# Side-chain changes in a minibinder against a Janibacter GRAM domain-containing protein

The target is a GRAM domain-containing protein from Janibacter, or possibly one domain of it.

Target sequence: MKSPKHLLLPGEVVQDTWFANHTQHAQRAVGGRLFLTSHRLLFEPNSIDAALAGQPWAAPLGSIDRAVVTGIDLSQFFGGGLRRRLVVSFKDGSNALFVVNGAARKAAAITAAAGR

Starting binder sequence: RKKIIKYIIDNLDEEDLELVKKYYKKSKGNPKLLSKKERSELKQFFWIIFGSIDEEVFDDEFIDEFFEKFKKEQ

Structure prediction before any mutation:
Amino acid sequence: MKSPKHLLLPGEVVQDTWFANHTQHAQRAVGGRLFLTSHRLLFEPNSIDAALAGQPWAAPLGSIDRAVVTGIDLSQFFGGGLRRRLVVSFKDGSNALFVVNGAARKAAAITAAAGR
Amino acid sequence: RKKIIKYIIDNLDEEDLELVKKYYKKSKGNPKLLSKKERSELKQFFWIIFGSIDEEVFDDEFIDEFFEKFKKEQ
Repeated sequence: MKSPKHLLLPGEVVQDTWFANHTQHAQRAVGGRLFLTSHRLLFEPNSIDAALAGQPWAAPLGSIDRAVVTGIDLSQFFGGGLRRRLVVSFKDGSNALFVVNGAARKAAAITAAAGR
Repeated sequence: RKKIIKYIIDNLDEEDLELVKKYYKKSKGNPKLLSKKERSELKQFFWIIFGSIDEEVFDDEFIDEFFEKFKKEQ
């Protein structure tokens, strides 16, 4: 199992990792990897996307309300917004948007981790 | 190109392996035998990984090299 380049928190263990595309500011679609850890959901862009201003991202599991799959995201406006998306909803009402292969299983894994 | 392909192959998850094996098997390792739909699905997979790379980079030559590396890693 691949580990993130970013330092893990004390006692933090990576539980799963997946290729993922993260929608960032200005609707940029950034390729990289998600890491589901004992403490957080982490996103780390690949070196190519990072060189083109893709950003790492993280959220504590305790801040997550749920993860679900949706079929349509009009915020990507004609650029592929009809694809199934992984939506991570936060307790503060905000969302993070990803595209992953096998989104239903991965949404369930994130939701389960958030409820622990 | 070779670094990109190695990065992909070294990090395939269970669903990714299912996708790659499916299209490798259907094509018998020759990307010219993939349908338009099948090529599009494979290109979407590469786009998930590398959102900043132009989709046209993932042409038949790229897929051929990817399949060759995948075969060696089996």

All structures and binding effects described here are computed predictions rather than measurements.

## Trial 1: Gln44 to Phe

Gln44, in the binder's third helix, rests against target Arg83. With Phe in its place the design ranks better and becomes the parent, the best design so far and the basis for further changes. The ring keeps the Arg83 contact and also reaches target Leu74, Phe78 and Val99. This largely nonpolar patch probably suits an aromatic ring better than a polar amide. Binder Glu41 also gains a salt bridge to Arg83, which may contribute.

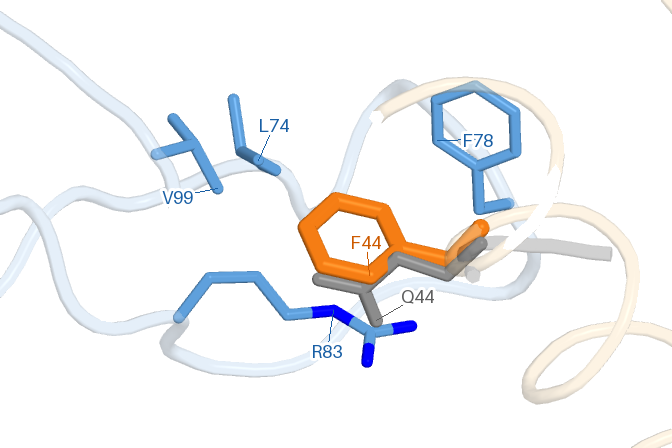
Gln44 to Phe, with the old side chain gray, the new one orange, and target Leu74, Phe78, Arg83 and Val99 blue. Each close-up shows one of several predicted models, with close polar atoms joined by dashes; the text follows the consensus of the predictions, so the two can differ.

## Trial 2: Ile8 to Leu

Binder Ile8, in the first helix, only grazes target Phe19. Changed to its isomer Leu, it gives a design that ranks far worse, and the parent stays. The variant cannot be placed reliably on the target. So slight a contact does not explain the result, though the shifted branch might disturb the binder's own packing.

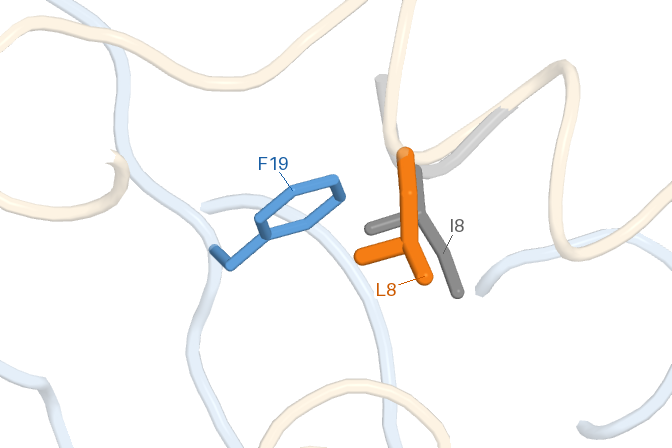
Ile8 to Leu, overlaid on the parent's pose beside target Phe19.

## Trial 3: Asp16 to Glu

This change lengthens binder Asp16, a second-helix residue that hydrogen bonds to target Asn101. Computed binding goes down sharply, so Asp is retained. No dependable binding arrangement emerges for Glu. Since the charge is the same, the extra methylene may carry the carboxylate beyond the spot where it fits.

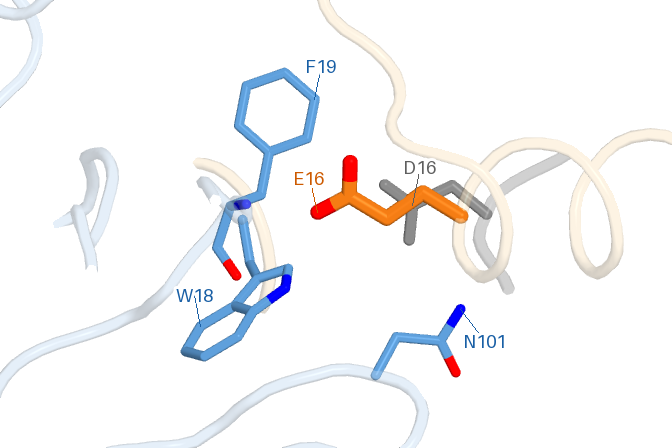
Asp16 to Glu, overlaid on the parent's pose near target Trp18, Phe19 and Asn101.

## Trial 4: Asp10 to Tyr and Phe44 to Trp

Asp10, in the binder's first helix, brushes target Lys2, while Phe44 lies against target Leu74, Phe78, Arg83 and Val99. Enlarging them to Tyr and Trp gives a design predicted to bind more weakly, and neither change is kept. Tyr10 finds no lasting partner, and Trp44 holds the old contacts except Leu74. The indole may fit less well, or the charge near Lys2 may be missed; the trial cannot separate these effects.

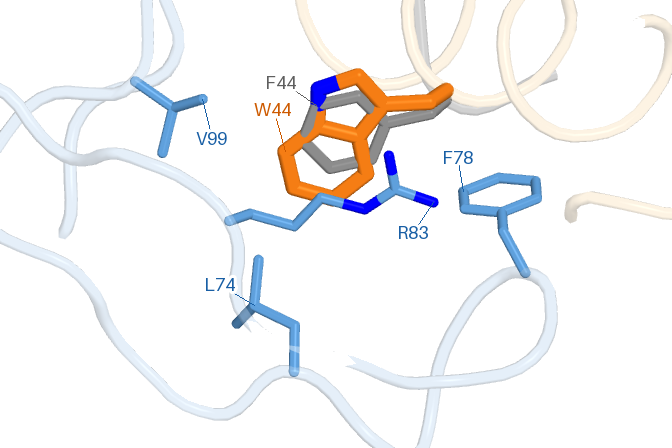
Phe44 to Trp among target Leu74, Phe78, Arg83 and Val99.

## Trial 5: Asp13 to Asn

Asp13, in the loop after the binder's first helix, forms a salt bridge with target Lys106. Its neutral counterpart Asn ranks far worse and is discarded. Asn13 hydrogen bonds to the backbone of target Thr17 instead, while binder Tyr7 leaves target Phe19 and binder Glu15 leaves target Asn101. Contacts gained elsewhere do not compensate, suggesting that the negative charge helps position this whole stretch.

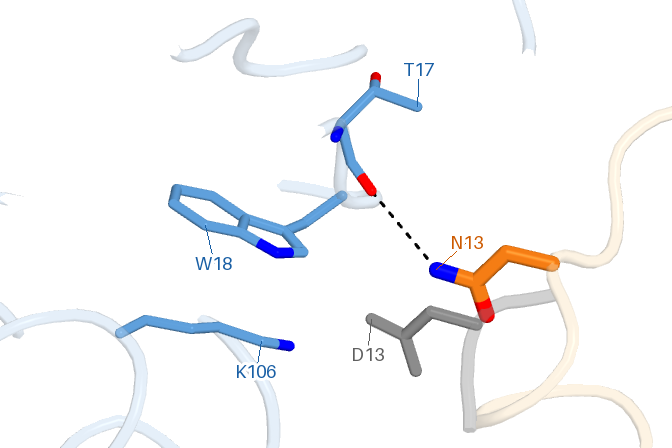
Asp13 to Asn beside target Thr17, Trp18 and Lys106.

## Trial 6: Glu15 to Asp and Glu68 to Lys

Binder Glu15, in the second helix, touches target Asn101, Gly102 and Arg105 and forms salt bridges with Arg105 and Lys106. Glu68, in the binder's fourth helix, has no persistent target contact. With Asp15 and Lys68, computed binding goes up, and both pass into the parent. Asp15 keeps the salt bridges and a backbone hydrogen bond to Asn101, giving up only the packing against Arg105, while Lys68 stays out of contact. These contacts do not explain the gain, and neither change can be credited alone.

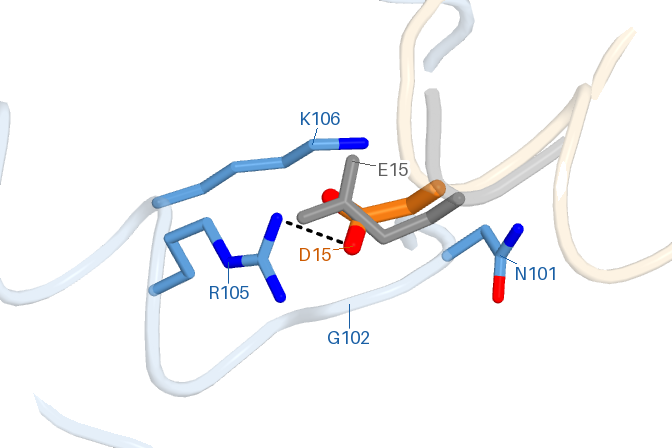
Glu15 to Asp with target Asn101, Gly102, Arg105 and Lys106.

## Trial 7: Lys43 to Ser

Lys43, in the binder's third helix, makes glancing contact with target Phe78. Shortening it to Ser leaves the ranking about level, and the parent stands. Ser43 has no regular partner, and binder Ser40 loses a hydrogen bond to the Phe78 backbone. Both lost contacts appear to matter little.

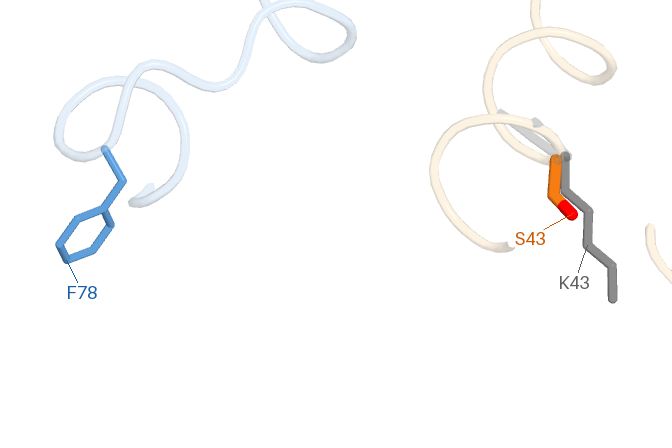
Lys43 to Ser near target Phe78.

## Trial 8: Ile48 to Gly and Ile49 to Val

At the end of the third helix, binder Ile48 nestles among target Phe19, Ala20, Val99 and Val100. Its neighbour Ile49 touches Phe19 and makes backbone hydrogen bonds to target Gly32 and Asn46. Trimmed to Gly and Val, the design is predicted to bind much more weakly and is dropped. Gly48 offers only a backbone hydrogen bond to target Asn21, and Val49 loses the Gly32 bond. An emptied hydrophobic site and a more flexible helix are plausible causes, although this trial isolates neither change.

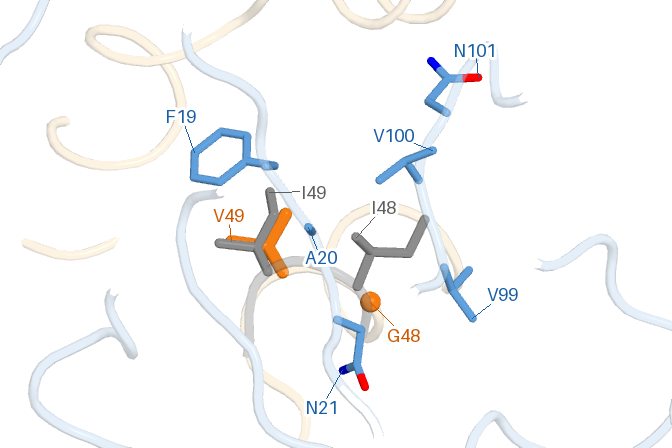
Ile48 to Gly and Ile49 to Val against target Phe19, Ala20, Asn21, Val99 and Val100.

## Trial 9: Phe44 to Tyr

A hydroxyl is added to binder Phe44, whose ring meets target Leu74, Phe78, Arg83 and Val99. Computed binding is essentially unchanged, so Phe stays. Tyr44 touches only Arg83 and Val99, which suggests that these are the ring's important partners.

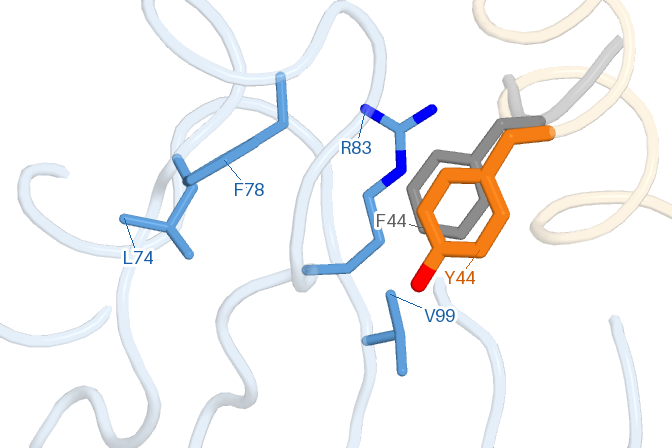
Phe44 to Tyr with target Leu74, Phe78, Arg83 and Val99.

## Trial 10: Leu12 to Phe and Gly51 to His

Both changes enlarge binder loop residues: Leu12 lightly touches target Phe19, and the backbone of Gly51 hydrogen bonds to target Asp49. The pair ranks far worse and is set aside. Its position on the target is too uncertain to assign contacts. Either ring might crowd its surroundings or distort its loop.

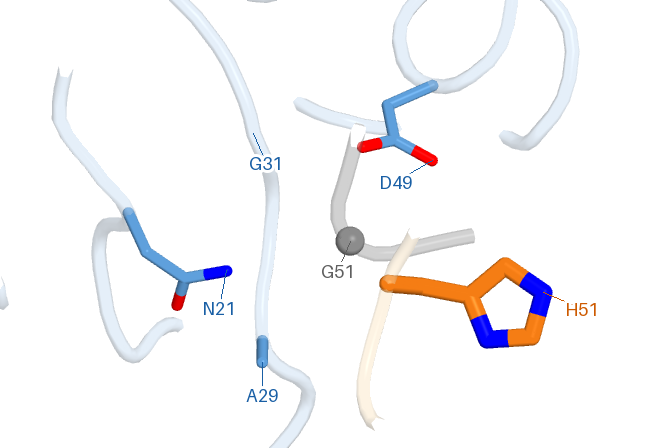
Gly51 to His near target Asn21, Ala29, Gly31 and Asp49.

## Trial 11: Ile49 to Val

Binder Ile49, with its side chain on target Phe19 and its backbone bonded to target Gly32 and Asn46, now changes to Val alone. The design ranks about the same, and Ile is retained. Val preserves all these contacts, so a slightly smaller branched residue seems adequate. The large loss in trial 8 therefore probably stems from Gly48.

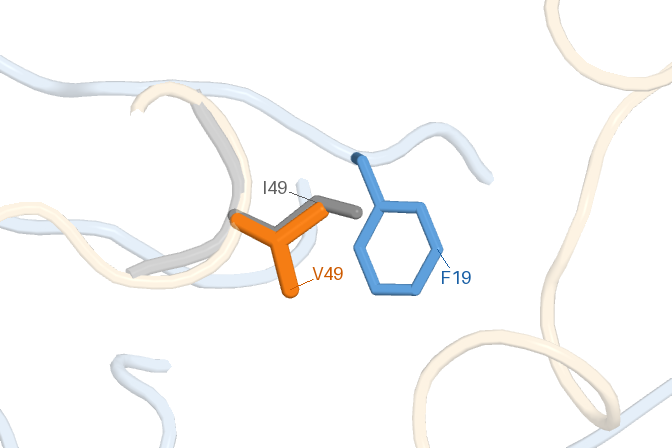
Ile49 to Val beside target Phe19.

## Trial 12: Asp13 to Pro

In the current parent, Asp13 leans on target Trp18 and pairs with target Lys106. When Pro replaces it, computed binding goes down, and the change is rejected. Pro13 lies against target Thr17, Trp18 and Phe19 but cannot form the salt bridge. As with Asn, the missing charge is a likely cause, and the added packing may be why this loss is smaller.

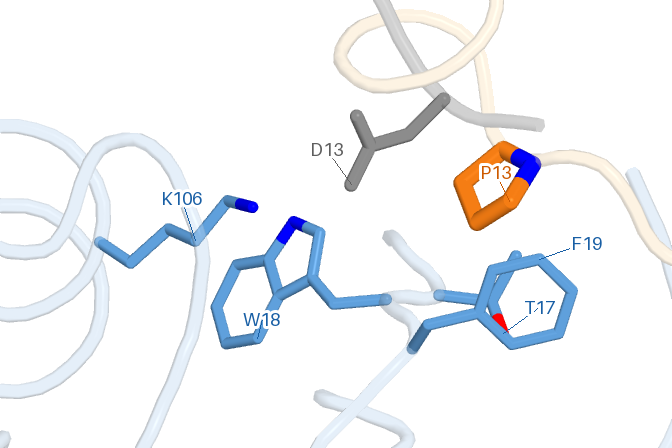
Asp13 to Pro with target Thr17, Trp18, Phe19 and Lys106.

## Trial 13: Ile49 to Tyr

Tyr takes the place of binder Ile49, which contacts target Phe19, Gly32 and Asn46. Predicted binding is far weaker, leaving the parent in place. No reliable complex is obtained. Because the backbones approach closely here, there may be room for Ile or Val but not for a large ring.

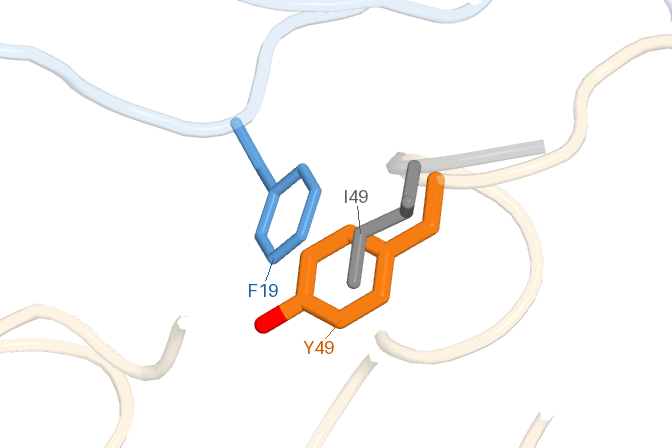
Ile49 to Tyr next to target Phe19.

## Trial 14: Ile48 to Asn

Binder Ile48, surrounded by target Phe19, Ala20, Val99 and Val100, becomes the similarly sized but polar Asn. This ranks far worse and is not kept. Asn48 makes hydrogen bonds to target Asn21 and the Val99 backbone, but of the old packing only Val99 remains, and binder Trp47 loses its hold on Asn21. Polar bonds apparently cannot replace hydrophobic burial here.

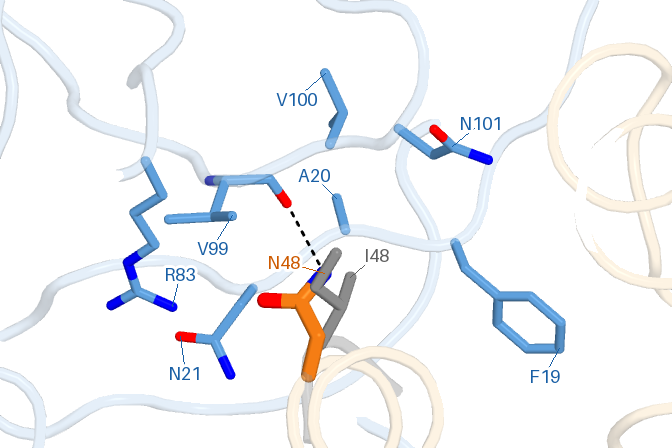
Ile48 to Asn among target Phe19, Ala20, Asn21, Val99 and Val100.

## Trial 15: Ile4 to Met

Ile4, in the binder's first helix, sits against the target's own Ile48. With Met, the design is predicted to bind more tightly and becomes the parent. Met4 touches the same residue, while binder Phe44 loses contact with target Phe78. A flexible, unbranched chain may fit more comfortably, but the contacts reveal no clear reason.

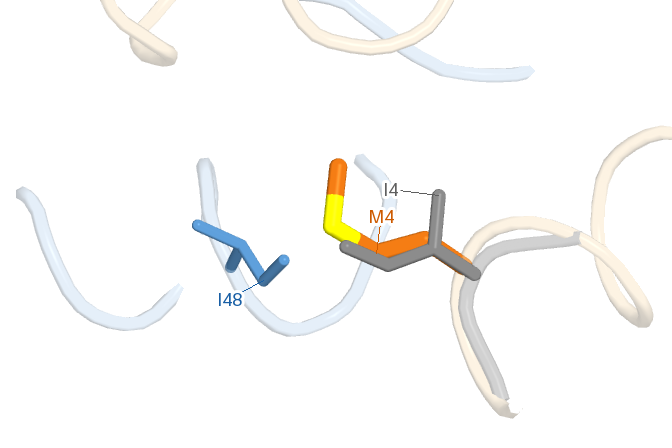
Ile4 to Met beside target Ile48.

## Trial 16: Tyr7 to Asn and Ile48 to Met

Binder Tyr7, in the first helix, covers target Phe19 and Asn46, and binder Ile48 meets target Phe19, Ala20, Val99 and Val100. Changing them to Asn and Met lowers computed binding, so neither is adopted. Asn7 trades the ring's packing for a hydrogen bond to target Arg33. Met48 keeps its predecessor's partners, but binder Trp47 loses its bond to target Asn21 and its contact with Val99. Either the missing ring or this rearrangement could be responsible.

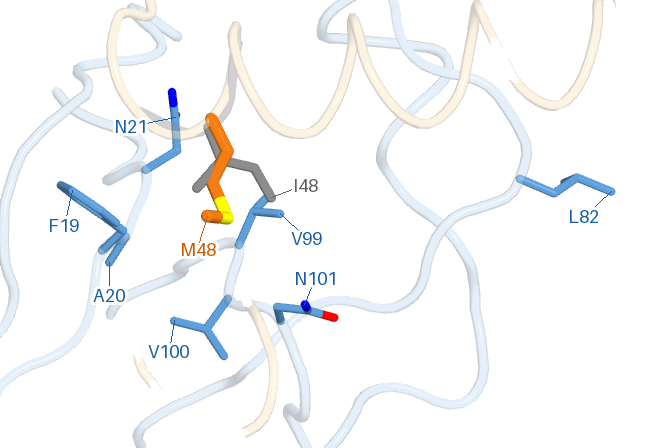
Ile48 to Met with target Phe19, Ala20, Asn21, Val99 and Val100.

## Trial 17: Lys37 to Glu and Gly51 to Glu

Binder Lys37, in the third helix, makes no sustained target contact, while Gly51 bonds through its backbone to target Asp49. With Glu at both positions the design ranks worse, and the parent remains. Glu51 keeps that bond and reaches target Asn21, Ala29 and Val30, but binder Trp47 loses its Asn21 bond and its packing against target Ala29 and Val99. Glu51 may compete with Trp47 for this surface, though the charge reversal at position 37 could also matter.

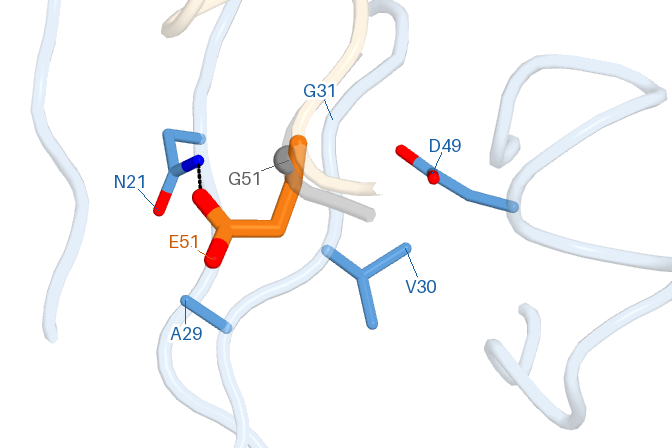
Gly51 to Glu near target Asn21, Ala29, Val30 and Asp49.

## Trial 18: Asp10 to Glu

Binder Asp10, now resting against target Lys2, is lengthened to Glu. Computed binding holds about steady, and Asp stays. Glu10 forms a salt bridge with Lys2, and binder Phe44 regains target Phe78. The new ion pair may be too exposed to water to add much.

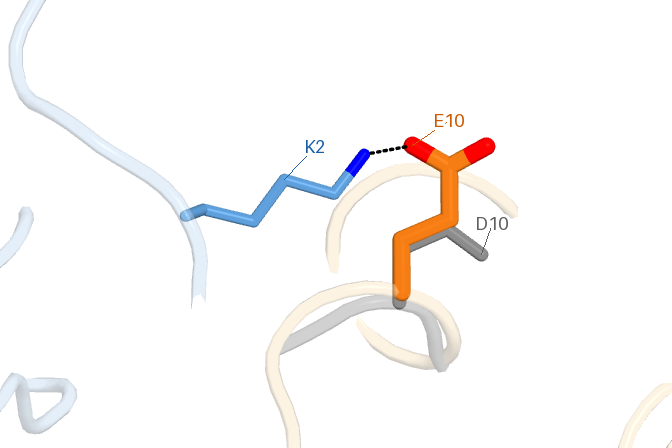
Asp10 to Glu beside target Lys2.

## The resulting design: Ile4 to Met, Glu15 to Asp, Gln44 to Phe and Glu68 to Lys

The best design is the parent from trial 15. It ranks far better than the start, and its interface is predicted with confidence.

Final binder sequence: RKKMIKYIIDNLDEDDLELVKKYYKKSKGNPKLLSKKERSELKFFFWIIFGSIDEEVFDDEFIDEFFKKFKKEQ

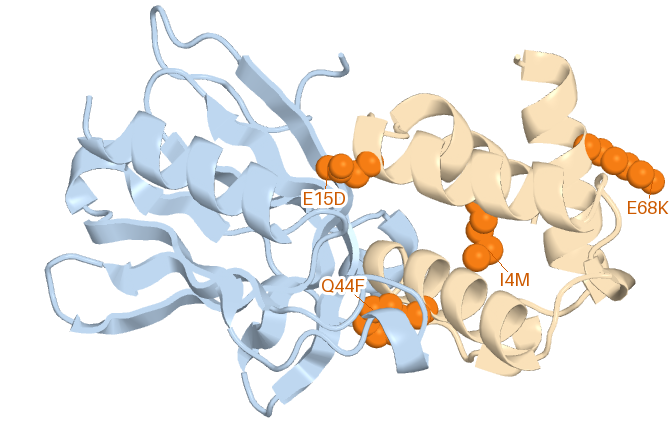
The whole final complex, with the target pale blue, the binder pale orange and side chains that differ from the start as orange spheres.

## What the predictions favor against this target

The predictions favor a hydrophobic centre over target Phe19 and Val99. Binder position 48 does best with Ile, 49 accepts Ile or Val, and 44 prefers Phe or Tyr to Gln beside target Arg83 and Val99. Met is favored over Ile at binder position 4, against target Ile48. Binder Tyr7 and Trp47 lose contacts in several lower-ranked designs and seem worth preserving, although neither is tested alone.

Beside this centre, the predictions favor short acidic side chains: binder Asp13 facing target Lys106, and binder Asp16 facing target Asn101. Binder Asp15 pairs with target Arg105 and Lys106, though its advantage is seen only together with Lys68. The backbone bonds from binder Ile49 and Gly51 to target Gly32, Asn46 and Asp49 also persist in the best design.

The changes predicted to weaken binding are removing the charge at binder position 13, lengthening Asp16, placing Asn or probably Gly at 48, Tyr at 49 and Leu at 8. Replacing Gly51 is suspect, but only on evidence from paired changes. New polar contacts tend not to improve computed binding when they come at the expense of hydrophobic packing.